The target, a NIPSNAP domain-containing protein from unclassified Candidatus Bathyarchaeota, or possibly one domain of it: MVKYITFCEMTPEFLKLQLEERQQYVKSWGRIASDYGIKIVFWGMPIGVREHVVCVFEANGNEEKFFKFQREWLALGTKEAGRYIRNTRSIPVY

The starting binder, a 114-residue nanobody: QVQLVESGGGLVQAEGSLRLSCLVSGDTSNYIAMGWYRQAPGKQREFVARINIGGGTYYADSVRGRFTISKDNSKKTLYLQMGSLQPEDTAVYYCRLFSKDGYWGQGTQVTVSS

The predicted pose of the binder on its target:
Amino acid sequence: MVKYITFCEMTPEFLKLQLEERQQYVKSWGRIASDYGIKIVFWGMPIGVREHVVCVFEANGNEEKFFKFQREWLALGTKEAGRYIRNTRSIPVY
Amino acid sequence: QVQLVESGGGLVQAEGSLRLSCLVSGDTSNYIAMGWYRQAPGKQREFVARINIGGGTYYADSVRGRFTISKDNSKKTLYLQMGSLQPEDTAVYYCRLFSKDGYWGQGTQVTVSS
Repeated sequence: MVKYITFCEMTPEFLKLQLEERQQYVKSWGRIASDYGIKIVFWGMPIGVREHVVCVFEANGNEEKFFKFQREWLALGTKEAGRYIRNTRSIPVY
Repeated sequence: QVQLVESGGGLVQAEGSLRLSCLVSGDTSNYIAMGWYRQAPGKQREFVARINIGGGTYYADSVRGRFTISKDNSKKTLYLQMGSLQPEDTAVYYCRLFSKDGYWGQGTQVTVSS
């Protein structure tokens, strides 16, 4: 099954949140993803890279669902998709 | 705390229209989206429509072109305008708010007769 590793650059406003609050917002993105049939199978806060959150998404073998989720949520930035996501980049993995 | 109260459900004939409202109260300063979901008897709750904080709207394929989601920030109310209703649209409709926590309303019944 193809998975998508998505690195998320977050806004200063997100970075001022307490850790637990940051985790709650990432879980809420999972709720939005589920409307596209996309599941978060892992997420974390990486160290040593410019991005602040990493999510691993699974689309049950349907790449079109992930691309729709990407266009309608992940790629929209703070002005459109939510106040905390600045940018994302997604890497498919097998 | 956030509270969501749906209203506007009822019985309507096929091809009819109905407008659902969701009154939002409490602290909504940090929400990221709001949406409508529905659950028919014996089925899983399914996505209907979402409006992001920036105003973008997104729809399930089964309702695209027939339903319109909107919000009125001054009234703290989320709306779902439903047109061209069919018996398959019969369900309990739930309002949802996305923030750090997830919030659901109690639901409002929509019944479409043939």

The site was mostly helical. Its nonpolar patches included the target's Tyr25, Ile32 and Trp73, with the charged Glu21, Arg31, Asp35, Lys68 and Glu72 around them and a loop running from Leu76 to Tyr84. The nanobody met this surface with all three CDR loops and part of its framework.

All structures and outcomes here were predicted by computer, and none was checked by experiment. Residues are numbered sequentially along each chain, not by an antibody scheme. Each mutant was built on, and compared with, the best design so far, called the reference.

The first mutant changed the binder's Ile32 to Leu and Gly54 to Tyr. Ile32, in CDR1, had rested against the target's Tyr25 and Trp73, while Gly54, in CDR2, grazed Lys79 and Glu80. The mutant underperformed in silico and was dropped. Tyr54 lay against the target's Lys79 and hydrogen-bonded to the Glu80 backbone, but the pose moved and Leu32 only brushed Leu76 and Glu80. The new CDR2 contacts may not have made up for the lost aromatic packing.

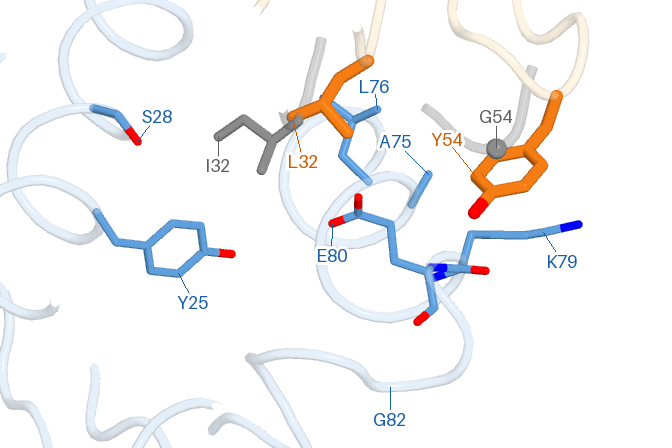
Ile32 to Leu and Gly54 to Tyr near the target's Tyr25, Leu76, Lys79 and Glu80, with old side chains gray, new ones orange and target residues blue. These views use one predicted model apiece and draw its polar contacts as dashes; a bond that most other predictions lack is treated as absent in the text.

Next came Ile53 to Thr with Lys100 to Ile. Ile53, in CDR2, had sat against the target's Gly82, and Lys100, in CDR3, had formed a salt bridge with Glu21 while lying along Tyr25. This pair underperformed badly, with no reliable docking position. Isoleucine cannot form a salt bridge and threonine offers less nonpolar surface, so either could have contributed.

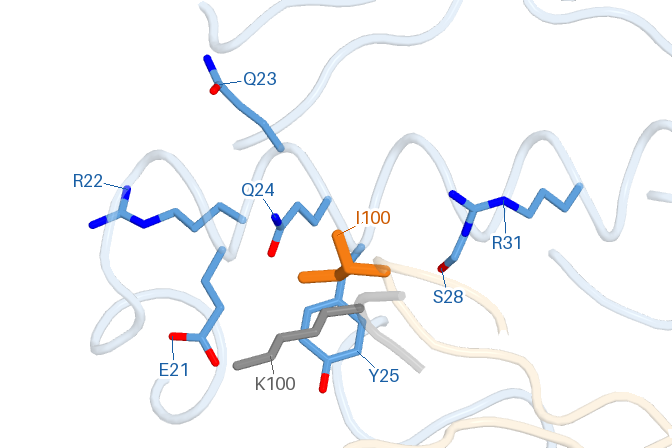
Lys100 to Ile, overlaid on the reference pose near the target's Glu21, Gln24 and Tyr25.

Arg50 to Gln was then paired with Ile53 to Val. Arg50, in CDR2, had leaned on the target's Ile32 and Tyr36 and hydrogen-bonded to Tyr36 and the Glu72 backbone; Ile53 had its contact with Gly82. The result fell far below the reference, and the complex could not be modelled with confidence. Glutamine is shorter than arginine and uncharged, plausibly a poor match for a spot flanked by acids, though the valine may share the blame.

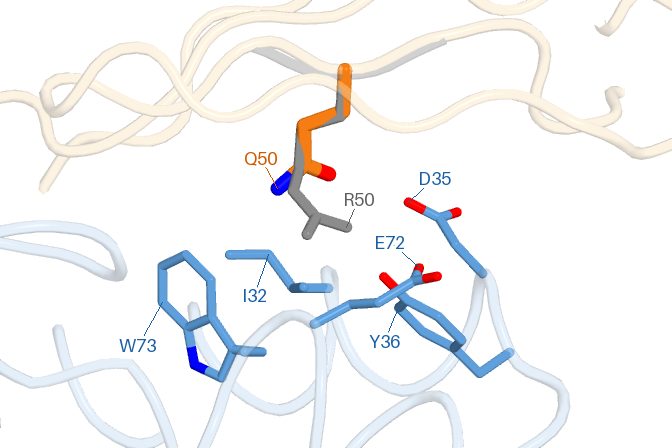
Arg50 to Gln, overlaid on the reference pose near the target's Asp35, Tyr36 and Glu72.

Another mutant changed Tyr31 to Met in CDR1 and Gly102 to Ser in CDR3. The old residues had only skimmed the target's Arg83 and Arg31, respectively. It outperformed the reference in silico and replaced it. The Met31 backbone hydrogen-bonded to the target's Arg83, Ser102 settled against Arg31, and the binder's Asp101 gained a salt bridge to that same Arg31. Firmer contact at both edges may explain the gain, but neither substitution was tried alone.

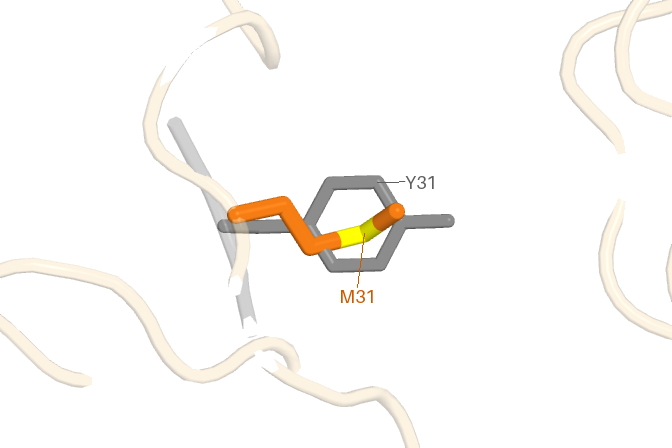
Tyr31 to Met, with no target residue near enough to be drawn.

Gly55 to Leu came with Arg96 to Tyr. Gly55, in CDR2, had lightly touched the target's Glu80, and Arg96, in CDR3, had sat close to the like-charged Arg31. A large drop followed, and no dependable pose emerged. Removing a likely repulsion was evidently not enough. Leucine may have strained a turn that needed glycine, or tyrosine may have fitted poorly at the base of CDR3.

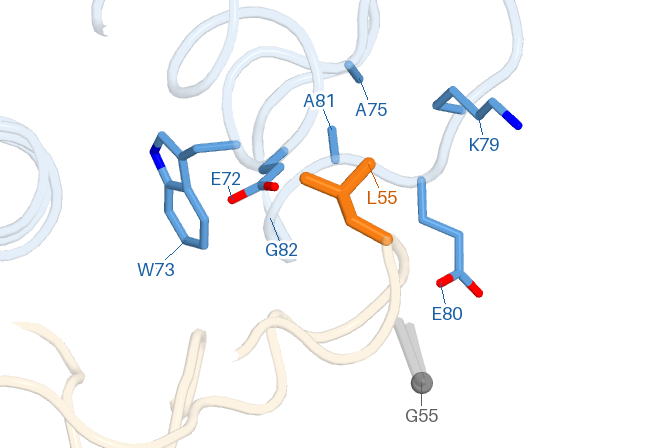
Gly55 to Leu, overlaid on the reference pose near the target's Lys79, Glu80 and Ala81.

Asn30 to Gly was tried alone. This CDR1 residue had hydrogen-bonded to the target's Tyr25 through its backbone. The mutant outperformed the reference, and the glycine was carried forward. The backbone bond survived and the binder's Ile53 regained contact with the target's Gly82, although the new Asp101 salt bridge disappeared. The asparagine side chain seemed dispensable, and glycine's flexibility may have let the loop settle more easily.

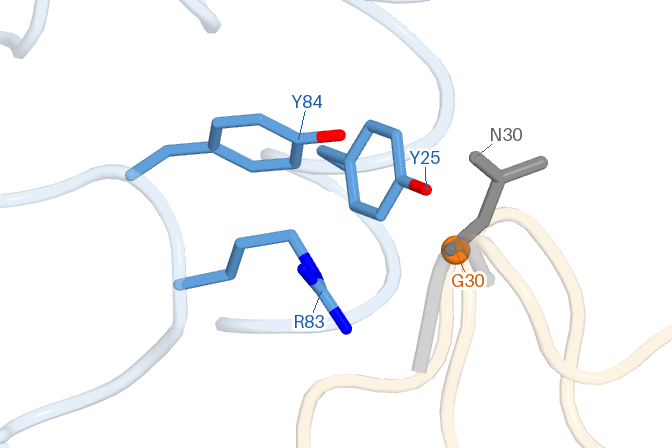
Asn30 to Gly beside the target's Tyr25, Arg83 and Tyr84.

Still in CDR1, the next mutant changed Met31 to Glu and Ala33 to Ile. Met31 had its backbone bond to the target's Arg83, and Ala33 had slight contact with the target's Ile32 and Trp73. The combination underperformed by a wide margin and left the binder's placement uncertain. An acid near Arg83 looks reasonable on paper, so crowding by the branched isoleucine is one candidate explanation, though an untested one.

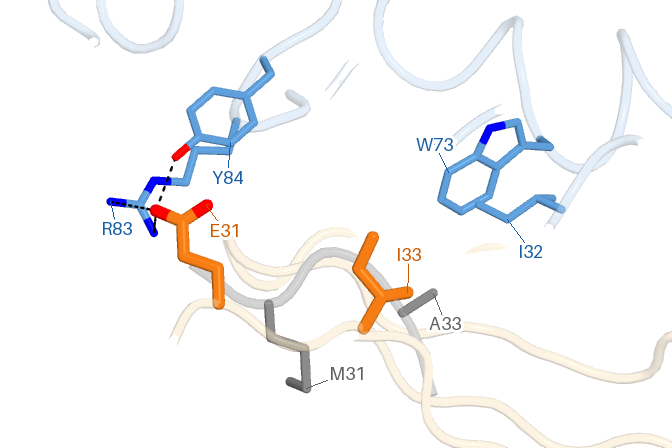
Met31 to Glu and Ala33 to Ile near the target's Ile32, Trp73 and Arg83.

Arg50 to Lys followed as a single substitution. The arginine had lain against the target's Ile32 and hydrogen-bonded to Tyr36 and the Glu72 backbone. Conservative as it was, the swap underperformed severely. Lys50 bonded to the backbone of the target's Glu72 and Trp73 but lost both Ile32 and Tyr36. Positive charge alone apparently did not suffice: arginine's flat guanidinium group can pack against a surface while donating hydrogen bonds in several directions.

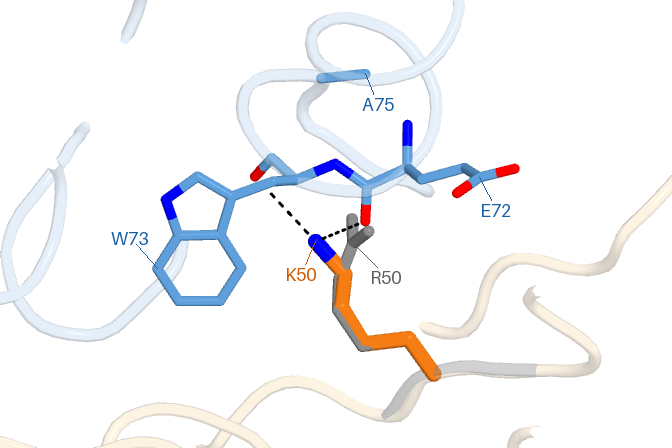
Arg50 to Lys, with the old binder overlaid on the new pose, near the target's Glu72, Trp73 and Ala75.

In CDR2, Asn52 to Thr was combined with Tyr58 to Phe. Asn52 had rested on the target's Trp73, and Tyr58 on Glu72. This mutant outperformed the reference in silico, so both substitutions were kept. The pose shifted, leaving Thr52 in light contact with the target's Glu72, Ala75 and Leu76, and Phe58 against Arg71 and Glu72. The binder's Ile32 traded Trp73 for Leu76 and Gly77, Arg50 exchanged its Tyr36 bond for a salt bridge to Asp35, and Met31 lost its bond to Arg83. The gain may have come from this reseating as a whole, and cannot be assigned to either substitution.

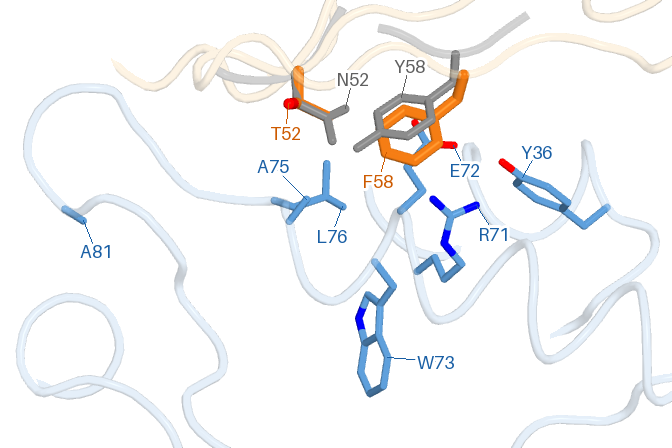
Asn52 to Thr and Tyr58 to Phe near the target's Arg71, Glu72, Trp73 and Leu76.

Then came Gly56 to Asp in CDR2 and Asp101 to Asn in CDR3. Gly56 had no consistent partner, and Asp101 only brushed the target's Ser28 and Arg31. The mutant performed on a par with the reference, which stayed in place. Asp56 touched the target's Ala75 and formed a salt bridge with Arg83, and Asn101 remained peripheral, while the binder's Ile32 slipped off Leu76. The gain and loss may have cancelled, or an exposed salt bridge may simply have been worth little.

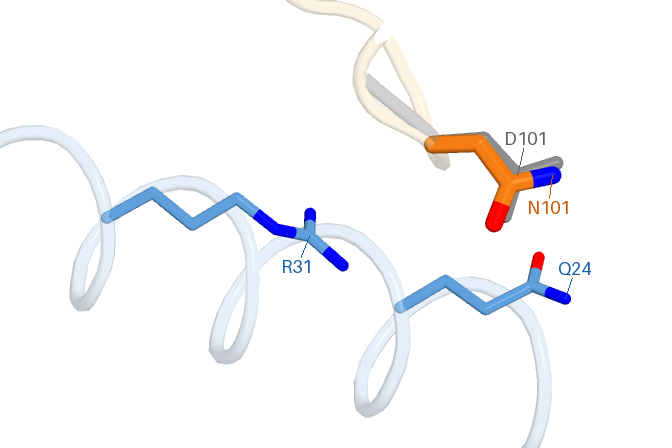
Asp101 to Asn near the target's Gln24 and Arg31.

The next mutant changed Arg50 to Leu and Lys100 to Phe. By now Arg50 formed salt bridges with the target's Asp35 and Glu72, and Lys100 lay along Glu21, Gln24 and Tyr25 while pairing with the Glu21 charge. It underperformed heavily, with no trustworthy pose. Both replacements were nonpolar, which probably left the target's acids without partners.

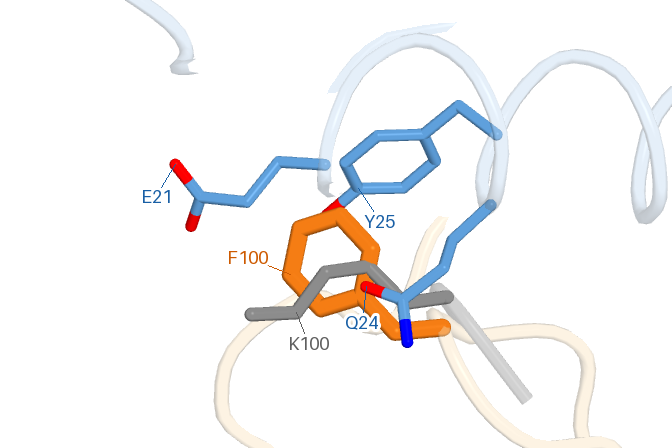
Lys100 to Phe, overlaid on the reference pose near the target's Glu21, Gln24 and Tyr25.

Thr52 to Tyr was paired with Phe98 to Ala. Thr52 had been skimming the target's Glu72, Ala75 and Leu76, and Phe98, in CDR3, had pressed on the target's Ile32. The outcome was far worse than the reference. Tyr52 hydrogen-bonded to the target's Glu72 and packed against Leu76, but Ala98 made no lasting contact, the pose moved, and CDR1 lost its hold on Tyr25. A gap at position 98, extra bulk at 52, or both could have been responsible.

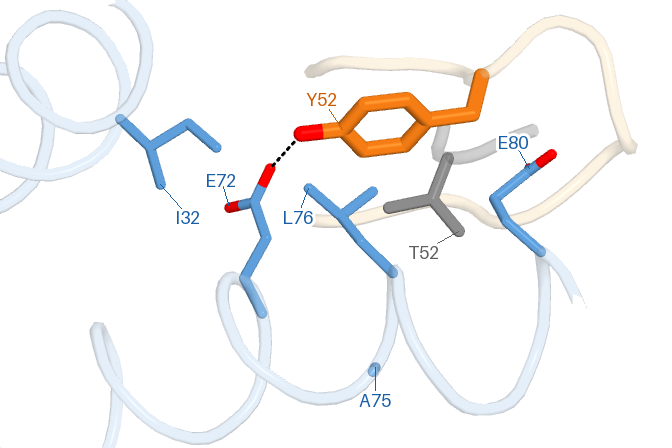
Thr52 to Tyr near the target's Ile32, Glu72 and Leu76.

Two CDR3 substitutions followed, Phe98 to Tyr and Lys100 to Arg. Phe98 had covered the target's Ile32, and Lys100 had combined its Glu21 salt bridge with packing along the helix. Together they underperformed by a large margin. Tyr98 still met the target's Ile32 and Arg100 kept the salt bridge, but the packing along Gln24 and Tyr25 was gone, as was the binder's Ile32 contact with Leu76. Similar chemistry apparently did not reproduce the fit, though this pair could not show which substitution mattered.

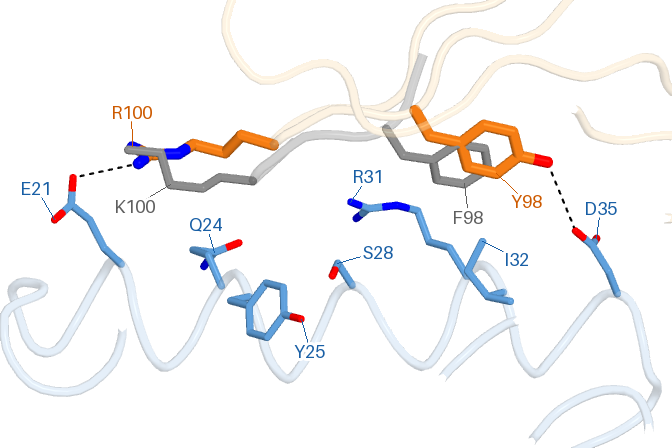
Lys100 to Arg and Phe98 to Tyr near the target's Glu21, Tyr25 and Ile32.

The same positions, anchored on the target's Ile32 and Glu21, were then changed by Phe98 to Leu and Lys100 to Asn. This mutant also landed far behind the reference. Leu98 stayed on the target's Ile32, while Asn100 touched Gln24 and made a backbone bond to Arg31, with no salt bridge. The binder's Gly30 and Ser99 lost their backbone bonds to Tyr25 and Ser28, suggesting that the disturbance spread beyond the substituted residues.

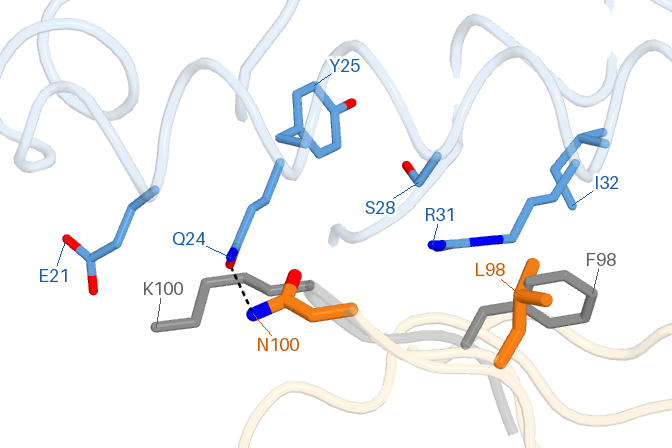
Lys100 to Asn and Phe98 to Leu near the target's Glu21, Gln24, Arg31 and Ile32.

Ser99 to His came with Lys100 to His. Ser99 had bonded through its backbone to the target's Ser28, next to the Lys100 salt bridge with Glu21. In silico, the pair underperformed sharply. His99 kept the backbone bond and His100 lay against the target's Gln24 and Tyr25, but Glu21 lost its partner and the binder's Ile32 again left Leu76. Histidine, shorter than lysine and mostly neutral, probably could not stand in for it.

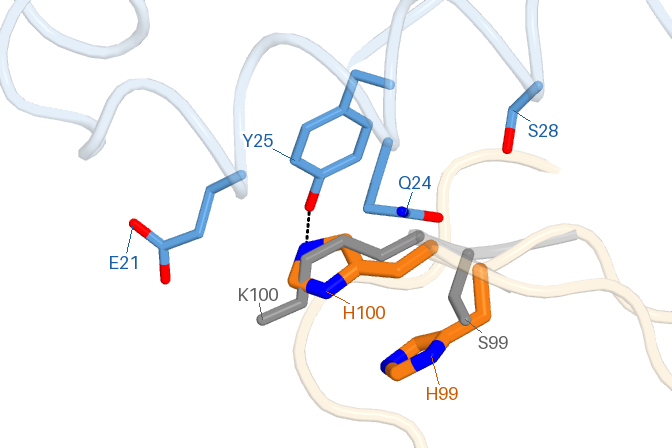
Lys100 to His and Ser99 to His near the target's Glu21, Tyr25 and Ser28.

Phe98 to Tyr was also tried alone, adding just a hydroxyl to the ring that sat on the target's Ile32. The mutant greatly underperformed. Tyr98 kept that contact, so the contacts do not explain the drop; perhaps the hydroxyl was poorly accommodated. Since this substitution was so costly by itself, the earlier pairing said little about arginine at position 100.

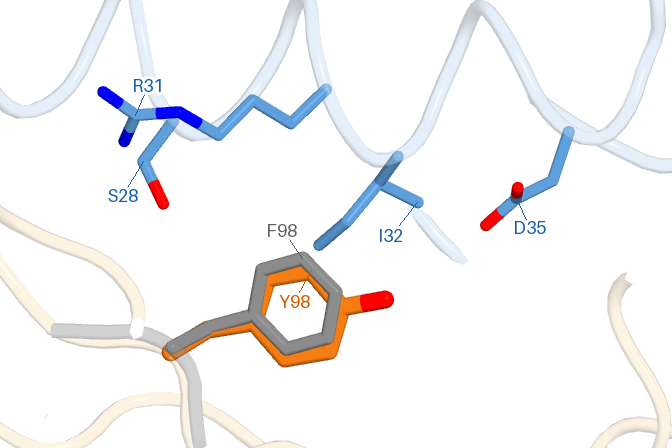
Phe98 to Tyr near the target's Ser28, Arg31, Ile32 and Asp35.

Thr52 to Phe was combined with Asp101 to Tyr. Both old residues had made only glancing contact, Thr52 with the target's Glu72, Ala75 and Leu76, and Asp101 with Ser28 and Arg31. The mutant fell far short of the reference. Phe52 packed against the target's Ile32, Glu72 and Trp73, and Tyr101 against Gln24, but the pose shifted and the binder's Ile32 lost Leu76 and Gly77. As with tyrosine at position 52, a large ring may have gained contacts by displacing its neighbours.

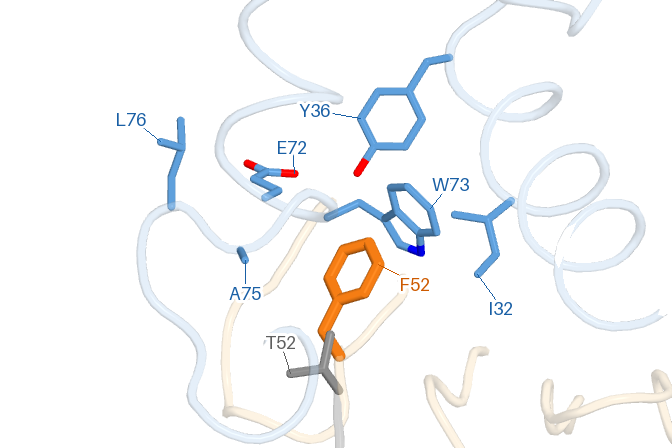
Thr52 to Phe near the target's Ile32, Glu72, Trp73 and Leu76.

The best design overall carried Asn30 to Gly, Tyr31 to Met, Asn52 to Thr, Tyr58 to Phe and Gly102 to Ser. It far outperformed the starting nanobody in silico, and its interface was predicted with confidence.

Its sequence: QVQLVESGGGLVQAEGSLRLSCLVSGDTSGMIAMGWYRQAPGKQREFVARITIGGGTFYADSVRGRFTISKDNSKKTLYLQMGSLQPEDTAVYYCRLFSKDSYWGQGTQVTVSS

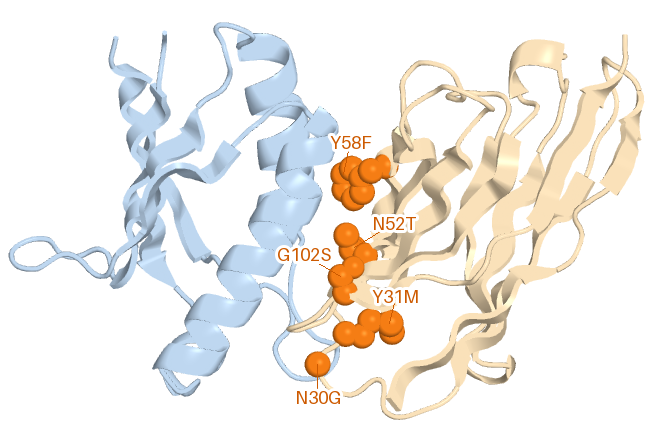
The whole final complex, with the target pale blue, the binder pale orange and side chains that differ from the start as orange spheres.

The predictions favor a binder with arginine at position 50, spanning the target's Asp35 and Glu72, and phenylalanine at 98, covering the target's Ile32. These were the clearest requirements, since even lysine at 50 or tyrosine at 98 alone was very costly. They also favor lysine at 100 to reach the target's Glu21 and lie along its helix, and isoleucine at 32 against Tyr25, Leu76 and Gly77, although both positions were only changed in pairs.

Around that core, the modelled interface preferred glycine at binder position 30 and did well with a small residue at 52, phenylalanine at 58, methionine at 31 and serine at 102. Ile53 rested on the target's Thr78 and Lys79, while the untested framework residues Tyr37 and Phe47 met Asp35, and Asp61 paired with Lys68. The predictions argue against removing the positive charges that face the target's acids, placing large rings at position 52, and adding peripheral contacts at the expense of the existing packing.